The target is large ribosomal subunit protein uL29 from an unclassified Candidatus Omnitrophota bacterium. Its site is mostly helical and mixes hydrophobic side chains with charged and polar ones.

Target sequence: MSSKNIKELRALSEAEMDDKMIALKQKLIESRLLAASGRLEKPSVIKNAKKEIARILTLKGLKNAGNK

Starting minibinder: SRSAAEYARLMRVMLYGAPGEDGLPPSPSQRAAEAALDRIARELAGKSPSEVFARMRRDLTAVFRKLRDPEKLLDFRIALRLLRAQ

In silico complex, binder last:
């Protein structure tokens, strides 16, 4: 799952990565609010969103270091 | 009141995530911040939902503008969008 996901993320343009980051952060905030009110059905949603955000940040950092 | 509870919940989530998210007890500084949020929520008891929302917007703005962290600033903008959609 995660190695397949990172290959998909590497294929994204910078604009596509930014759009995905926004969607993930929105999902994360919404899930955290549900959890705080006891209404989150799957706690793994938070963990998985955090992982995917971290992967995007890593890939953006690698692109910046490569100066591309 | 319900609006005051929503204020405390949003501020806590934006600062510290969901309860128990990292599996650790809250730190002393987190506990102090949460106590301060509880005091503010009590001050907001009896205020209209519109007044509580305005306070939430002001407090989020003040906290996140001071942080100078681009990722936290993005979190703040997304939170404001979600609040306006309600």
């Amino acid at each position: 799952m995660s190695s397949k996901n990172i290959k998909e993320l590497r294929a994204l343009s910078e604009a596509e990565m930014d759009d995905k980051m926004i969607a993930l952060k929105q999902k994360l905030i919404e899930s955290r609010l549900l959890a705080a009110s006891g209404r989150l059905e799957k706690p793994s949603v938070i963990k998985n969103a955090k992982k995917e955000i971290a992967r995007i940040l890593t890939l953006k950092g690698l692109k910046n270091a490569g100066n591309k | 009141s319900r609006s005051a509870a929503e204020y405390a919940r949003l501020m806590r989530v934006m600062l510290y995530g969901a309860p128990g998210e990292d599996g650790l007890p809250p730190s002393p500084s987190q506990r102090a911040a949460e106590a301060a949020l509880d005091r503010i929520a009590r001050e907001l008891a009896g205020k209209s939902p519109s007044e509580v929302f305005a306070r939430m917007r002001r407090d989020l703005t003040a906290v996140f503008r001071k942080l100078r962290d681009p990722e936290k600033l993005l979190d703040f903008r997304i939170a404001l969008r979600l609040l306006r959609a309600q």

All structures and outcomes here express a computational view of the interface; none is measured. Each variant is made from, and compared with, the reference, meaning the best design so far. Residues belong to the binder unless marked as the target's.

What does aspartate in place of Glu71, in helix 4, do?

Prediction: The variant comes out behind. Glu71 forms a salt bridge with target Lys25 and rests against target Leu57. Aspartate keeps the charge with less reach, which may matter, but the variant cannot be placed reliably on the target.

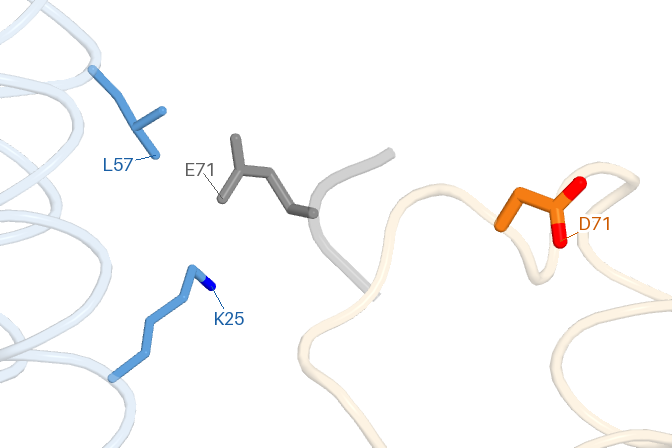
Aspartate (orange) in place of Glu71 (gray), overlaid on the reference pose with target Lys25 and Leu57 (blue). In every panel, a dashed line is a polar contact in that particular model; the text counts only contacts that most of the models share.

How does aspartate in place of the loop residue Ala18 fare?

Prediction: It falls far behind. Ala18 nestles against target Arg32, and the variant has no dependable docking arrangement. Although aspartate could pair with arginine, this spot may lack room for a larger, charged group.

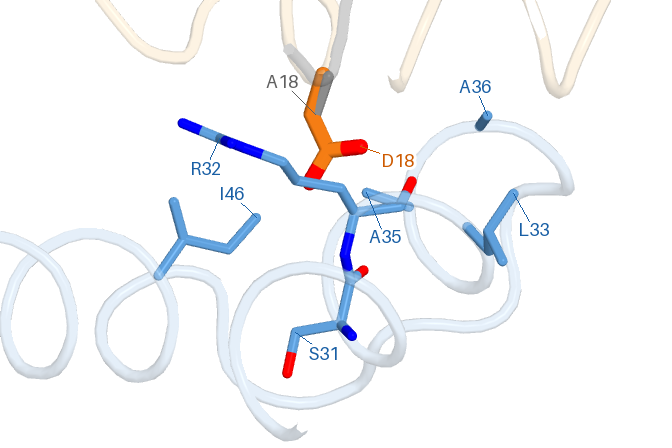
Aspartate in place of Ala18, overlaid near target Arg32, Ala35 and Ala36.

What about lysine in place of Leu10, with aspartate in place of Leu74?

Prediction: The pair lands far behind. Leu10 in helix 1 meets target Leu33, while Leu74 in helix 4 lies along target Lys25. The variant's placement is uncertain. Charges probably suit these nonpolar contacts poorly, though neither substitution can be blamed alone.

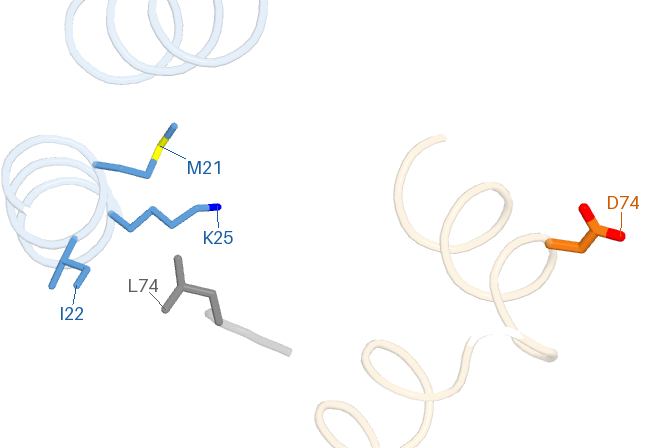
Aspartate in place of Leu74, overlaid near target Met21, Ile22 and Lys25.

What follows from serine in place of Asp22 and arginine in place of Lys47?

Prediction: This variant comes out far ahead and becomes the reference. Neither loop position touches the target consistently, before or after, so the contacts do not explain the gain or show which substitution matters.

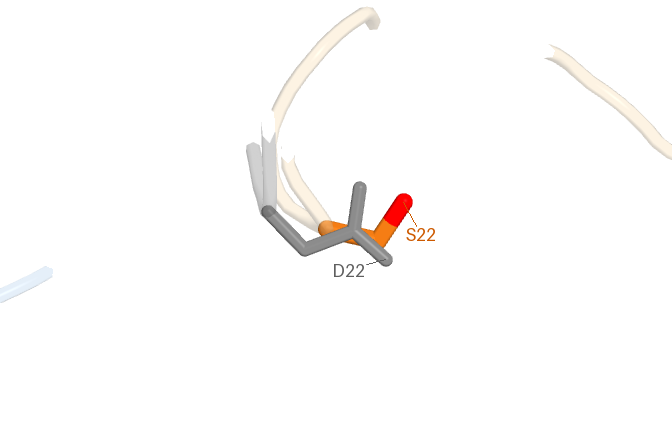
Serine in place of Asp22, with no target residue nearby.

How does threonine in place of Glu71 compare?

Prediction: It trails by a wide margin. Short and neutral, threonine only grazes target Lys25, giving up the salt bridge and the contact with target Leu57, which may account for the drop. Arg9 also trades target Ser37 for target Leu33.

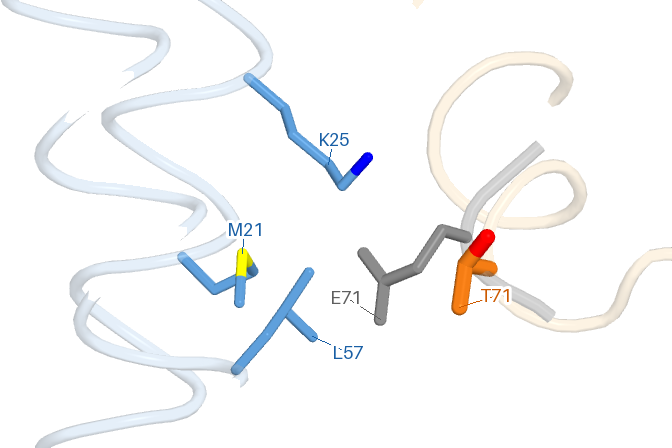
Threonine in place of Glu71, with target Met21, Lys25 and Leu57.

And tyrosine in place of Glu71?

Prediction: This too comes out far behind. The ring lies against target Met21 and Leu57, but the salt bridge disappears, as do contacts of Arg9, Ile78 and Leu82 with target Ser37, Ile22 and Gln26, respectively. The new packing apparently cannot cover those losses.

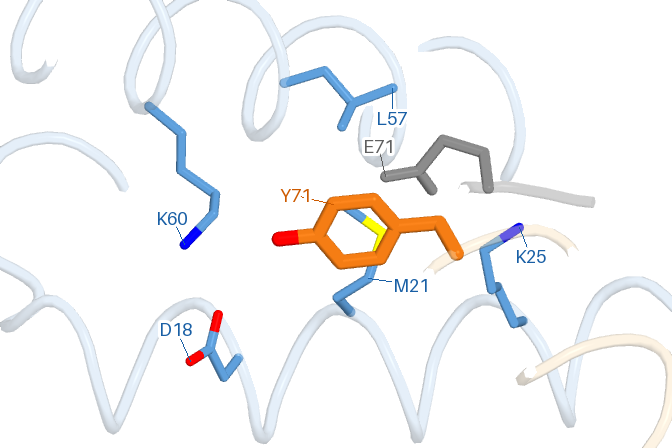
Tyrosine in place of Glu71, with target Met21, Lys25 and Leu57.

What happens with tryptophan in place of Glu21?

Prediction: The design drops far behind. From its loop, Glu21 forms salt bridges with target Arg32 and Lys50 and touches target Ile46. Tryptophan merely brushes target Arg32, the binder shifts, and Arg9, Ala18 and Pro19 lose contacts. The acid seems to anchor this loop.

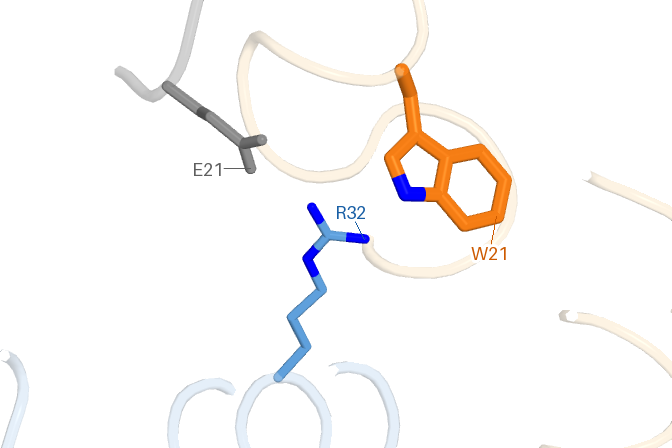
Tryptophan in place of Glu21 near target Arg32, with the reference overlaid on the new pose.

What comes of asparagine in place of Asp75, plus leucine in place of Ala79?

Prediction: Together they finish far behind. In the reference, Asp75 pairs with target Lys25 and Ala79 just reaches target Ile29; the variant yields no trustworthy arrangement. Lost charge, added bulk on helix 4, or both could be responsible.

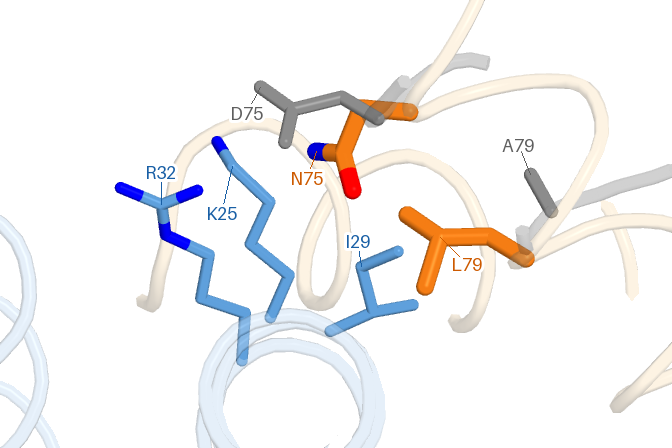
Asparagine in place of Asp75 and leucine in place of Ala79, overlaid near target Lys25, Ile29 and Arg32.

Where does glutamate in place of Leu44, in helix 2, leave the design?

Prediction: It comes out ahead and is carried forward as the reference. Neither side chain holds a contact with the target, so the effect looks indirect. The backbones of Met14 and Leu15 gain hydrogen bonds to target Arg32, and Met14 now meets target Leu33. Val13 leaves that leucine, and Arg9 loses its packing against target Ala36 and Ser37.

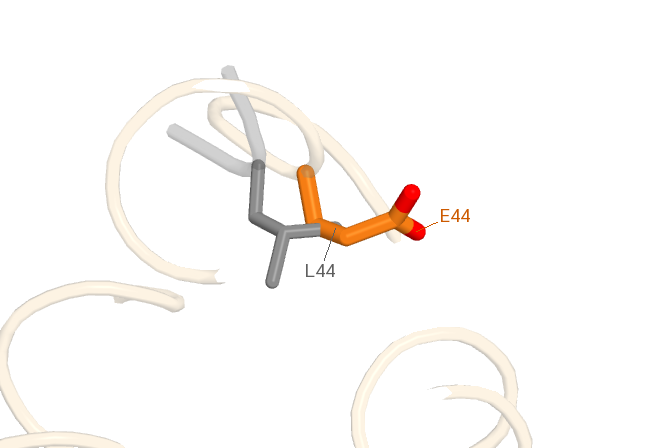
Glutamate in place of Leu44, with the earlier binder overlaid on the new pose and no target residue nearby.

What does isoleucine in place of Leu83 do?

Prediction: The two designs are about level. Both isomers only skim target Leu33 from helix 4, so the altered branching probably matters little.

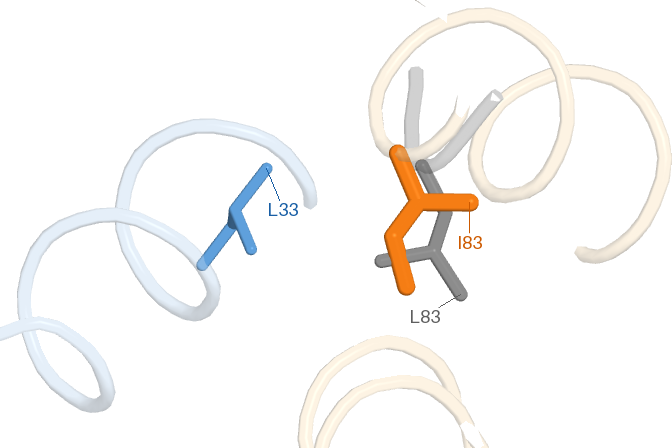
Isoleucine in place of Leu83, with target Leu33.

How do glycine in place of Arg68 and threonine in place of Glu71 fare together?

Prediction: They roughly tie with the reference, which stays. Loop position 68 makes no lasting target contact either way. Threonine again forfeits the salt bridge to target Lys25, and Leu74 leaves that lysine, but Arg2 and Gln86 gain hydrogen bonds to target Ser37 and Arg39, respectively. These may compensate, although whether Gly68 or the inherited Glu44 makes threonine tolerable is unresolved.

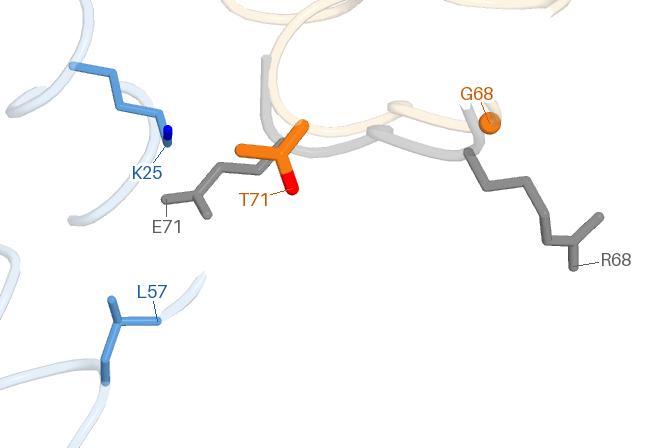
Glycine in place of Arg68 and threonine in place of Glu71, with target Lys25 and Leu57.

What about arginine in place of Leu15, in helix 1?

Prediction: The variant ends up far behind. Leu15's backbone hydrogen-bonds to target Arg32, whereas the variant has no clear placement. Its longer side chain may fit poorly, and repulsion between the arginines could add to the cost.

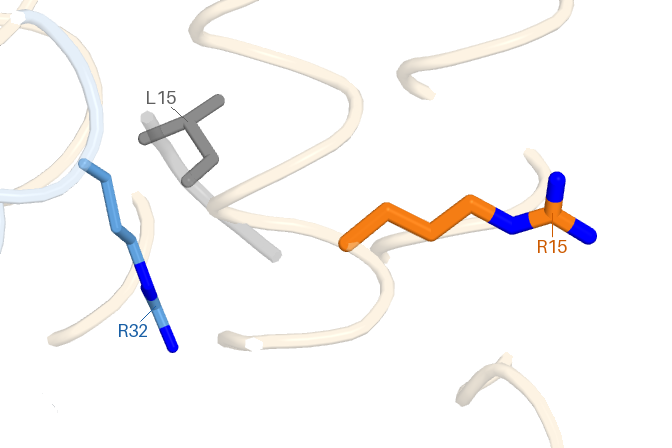
Arginine in place of Leu15, overlaid near target Arg32.

What results from asparagine in place of Leu82 and arginine in place of Gln86?

Prediction: Little changes, and the reference stands. Leu82's packing against target Ile29 and Glu30, and Gln86's against target Leu33, fade to glancing touches. Leu10, Asp75 and Arg81 also lose contacts. Perhaps in compensation, Val13 gains target Leu33 and Ala36, and Glu21 gains target Ile46.

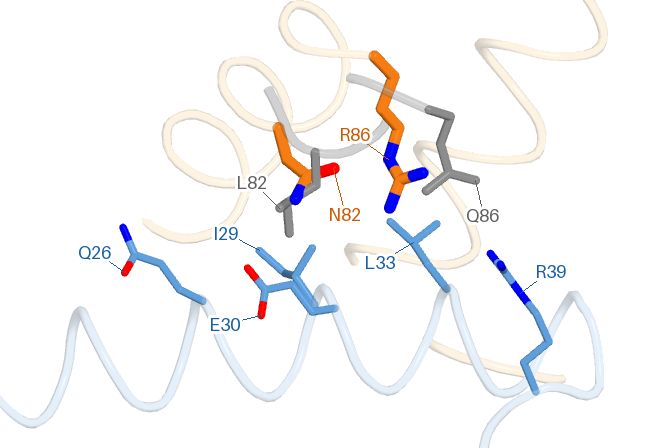
Asparagine in place of Leu82 and arginine in place of Gln86, with target Ile29, Glu30 and Leu33.

How does tyrosine in place of Leu15 compare?

Prediction: It comes out far behind. The backbone hydrogen bond to target Arg32 survives, while Arg81 loses its bond to target Gln26. The ring may be too bulky, but the contacts hardly explain so large a drop.

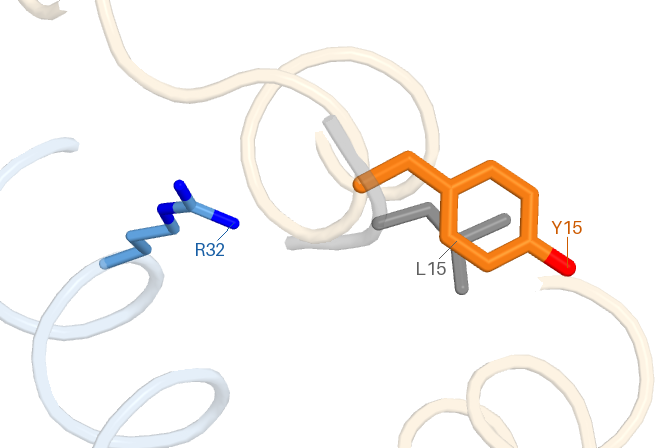
Tyrosine in place of Leu15, with target Arg32.

What happens with alanine in place of Glu71 and tyrosine in place of Leu82?

Prediction: The result is about even, and neither is kept. Target Lys25 loses its salt bridge to position 71 and its contact with Leu74. Tyr82 retains target Glu30 and exchanges target Ile29 for target Gln26, whose bond to Arg81 vanishes. The substitutions may each be harmless or may offset one another.

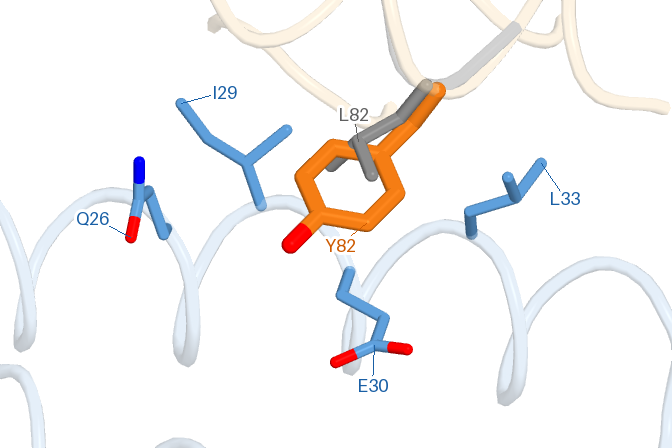
Tyrosine in place of Leu82, with target Gln26, Ile29 and Glu30.

What follows from asparagine in place of Arg9, with phenylalanine in place of Leu15?

Prediction: This pair lags far behind. Position 9 loses a faint contact with target Ala36, and Phe15 keeps the backbone bond to target Arg32. Asp75's packing moves from target Ile29 to target Lys25, and Arg81 releases target Gln26. Bulk at position 15 would fit the earlier results, but is not isolated here.

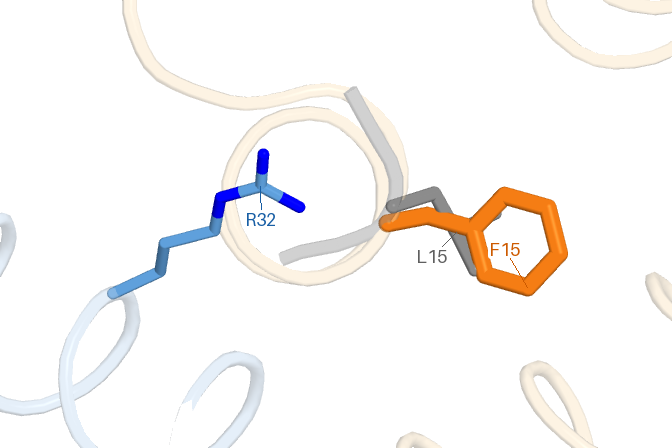
Phenylalanine in place of Leu15, with target Arg32.

What does alanine in place of Met14 do?

Prediction: It draws roughly level, leaving the reference unchanged. Alanine keeps the backbone bond to target Arg32 and the contact with target Leu33, but loses target Ile29. Nearby packing may make up for this: Ala79 takes over from Asp75 at target Ile29, Leu83 from Gln86 at target Leu33, and Ile78 gains target Lys25.

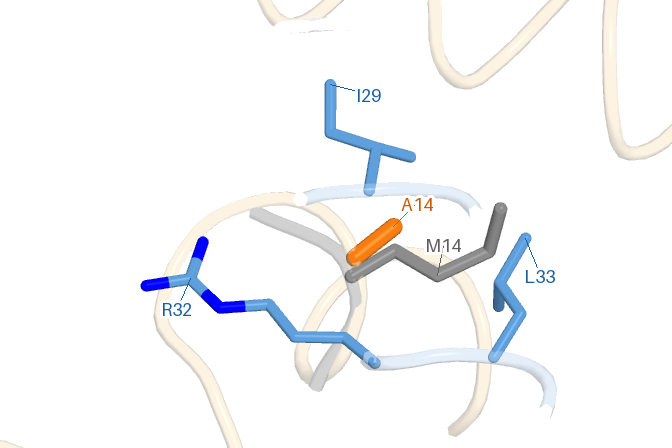
Alanine in place of Met14, with target Ile29, Arg32 and Leu33.

The best design overall has serine in place of Asp22, glutamate in place of Leu44 and arginine in place of Lys47. It comes out far ahead of the start in the prediction, with a confidently modelled interface.

Final sequence: SRSAAEYARLMRVMLYGAPGESGLPPSPSQRAAEAALDRIAREEAGRSPSEVFARMRRDLTAVFRKLRDPEKLLDFRIALRLLRAQ

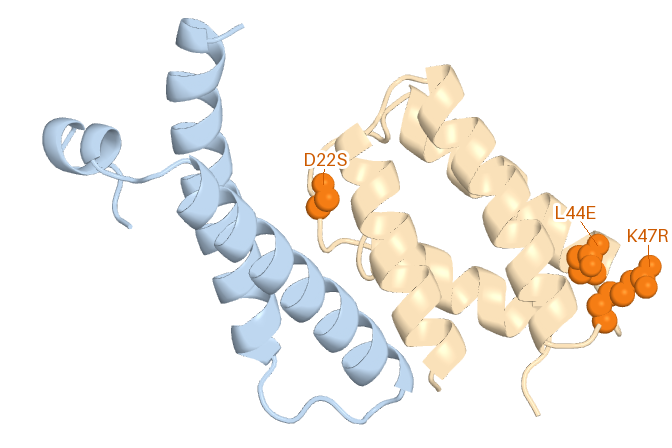
The final complex, with the target pale blue, the binder pale orange and the substituted side chains as orange spheres.

The predictions favor a binder that covers target Ile29 and Leu33 with nonpolar side chains, here Leu10, Met14, Ile78 and Leu82, and offers acids to the basic residues around them. Glu21 pairs with target Arg32 and Lys50, and the backbone at positions 14 and 15 also holds that arginine. Glu71 and Asp75 pair with target Lys25, with Leu74 alongside. Positions outside the contact surface deserve attention too, since all the retained substitutions lie there.

Alanine at 14 and isoleucine at 83 are tolerated, as are asparagine and tyrosine at 82 within paired substitutions. Glutamate is the safest choice at 71, where replacements draw level only in pairs and with Glu44 present. The predictions disfavor larger side chains at 15, aspartate at 18, tryptophan at 21, charges at both 10 and 74, and asparagine at 75 combined with leucine at 79.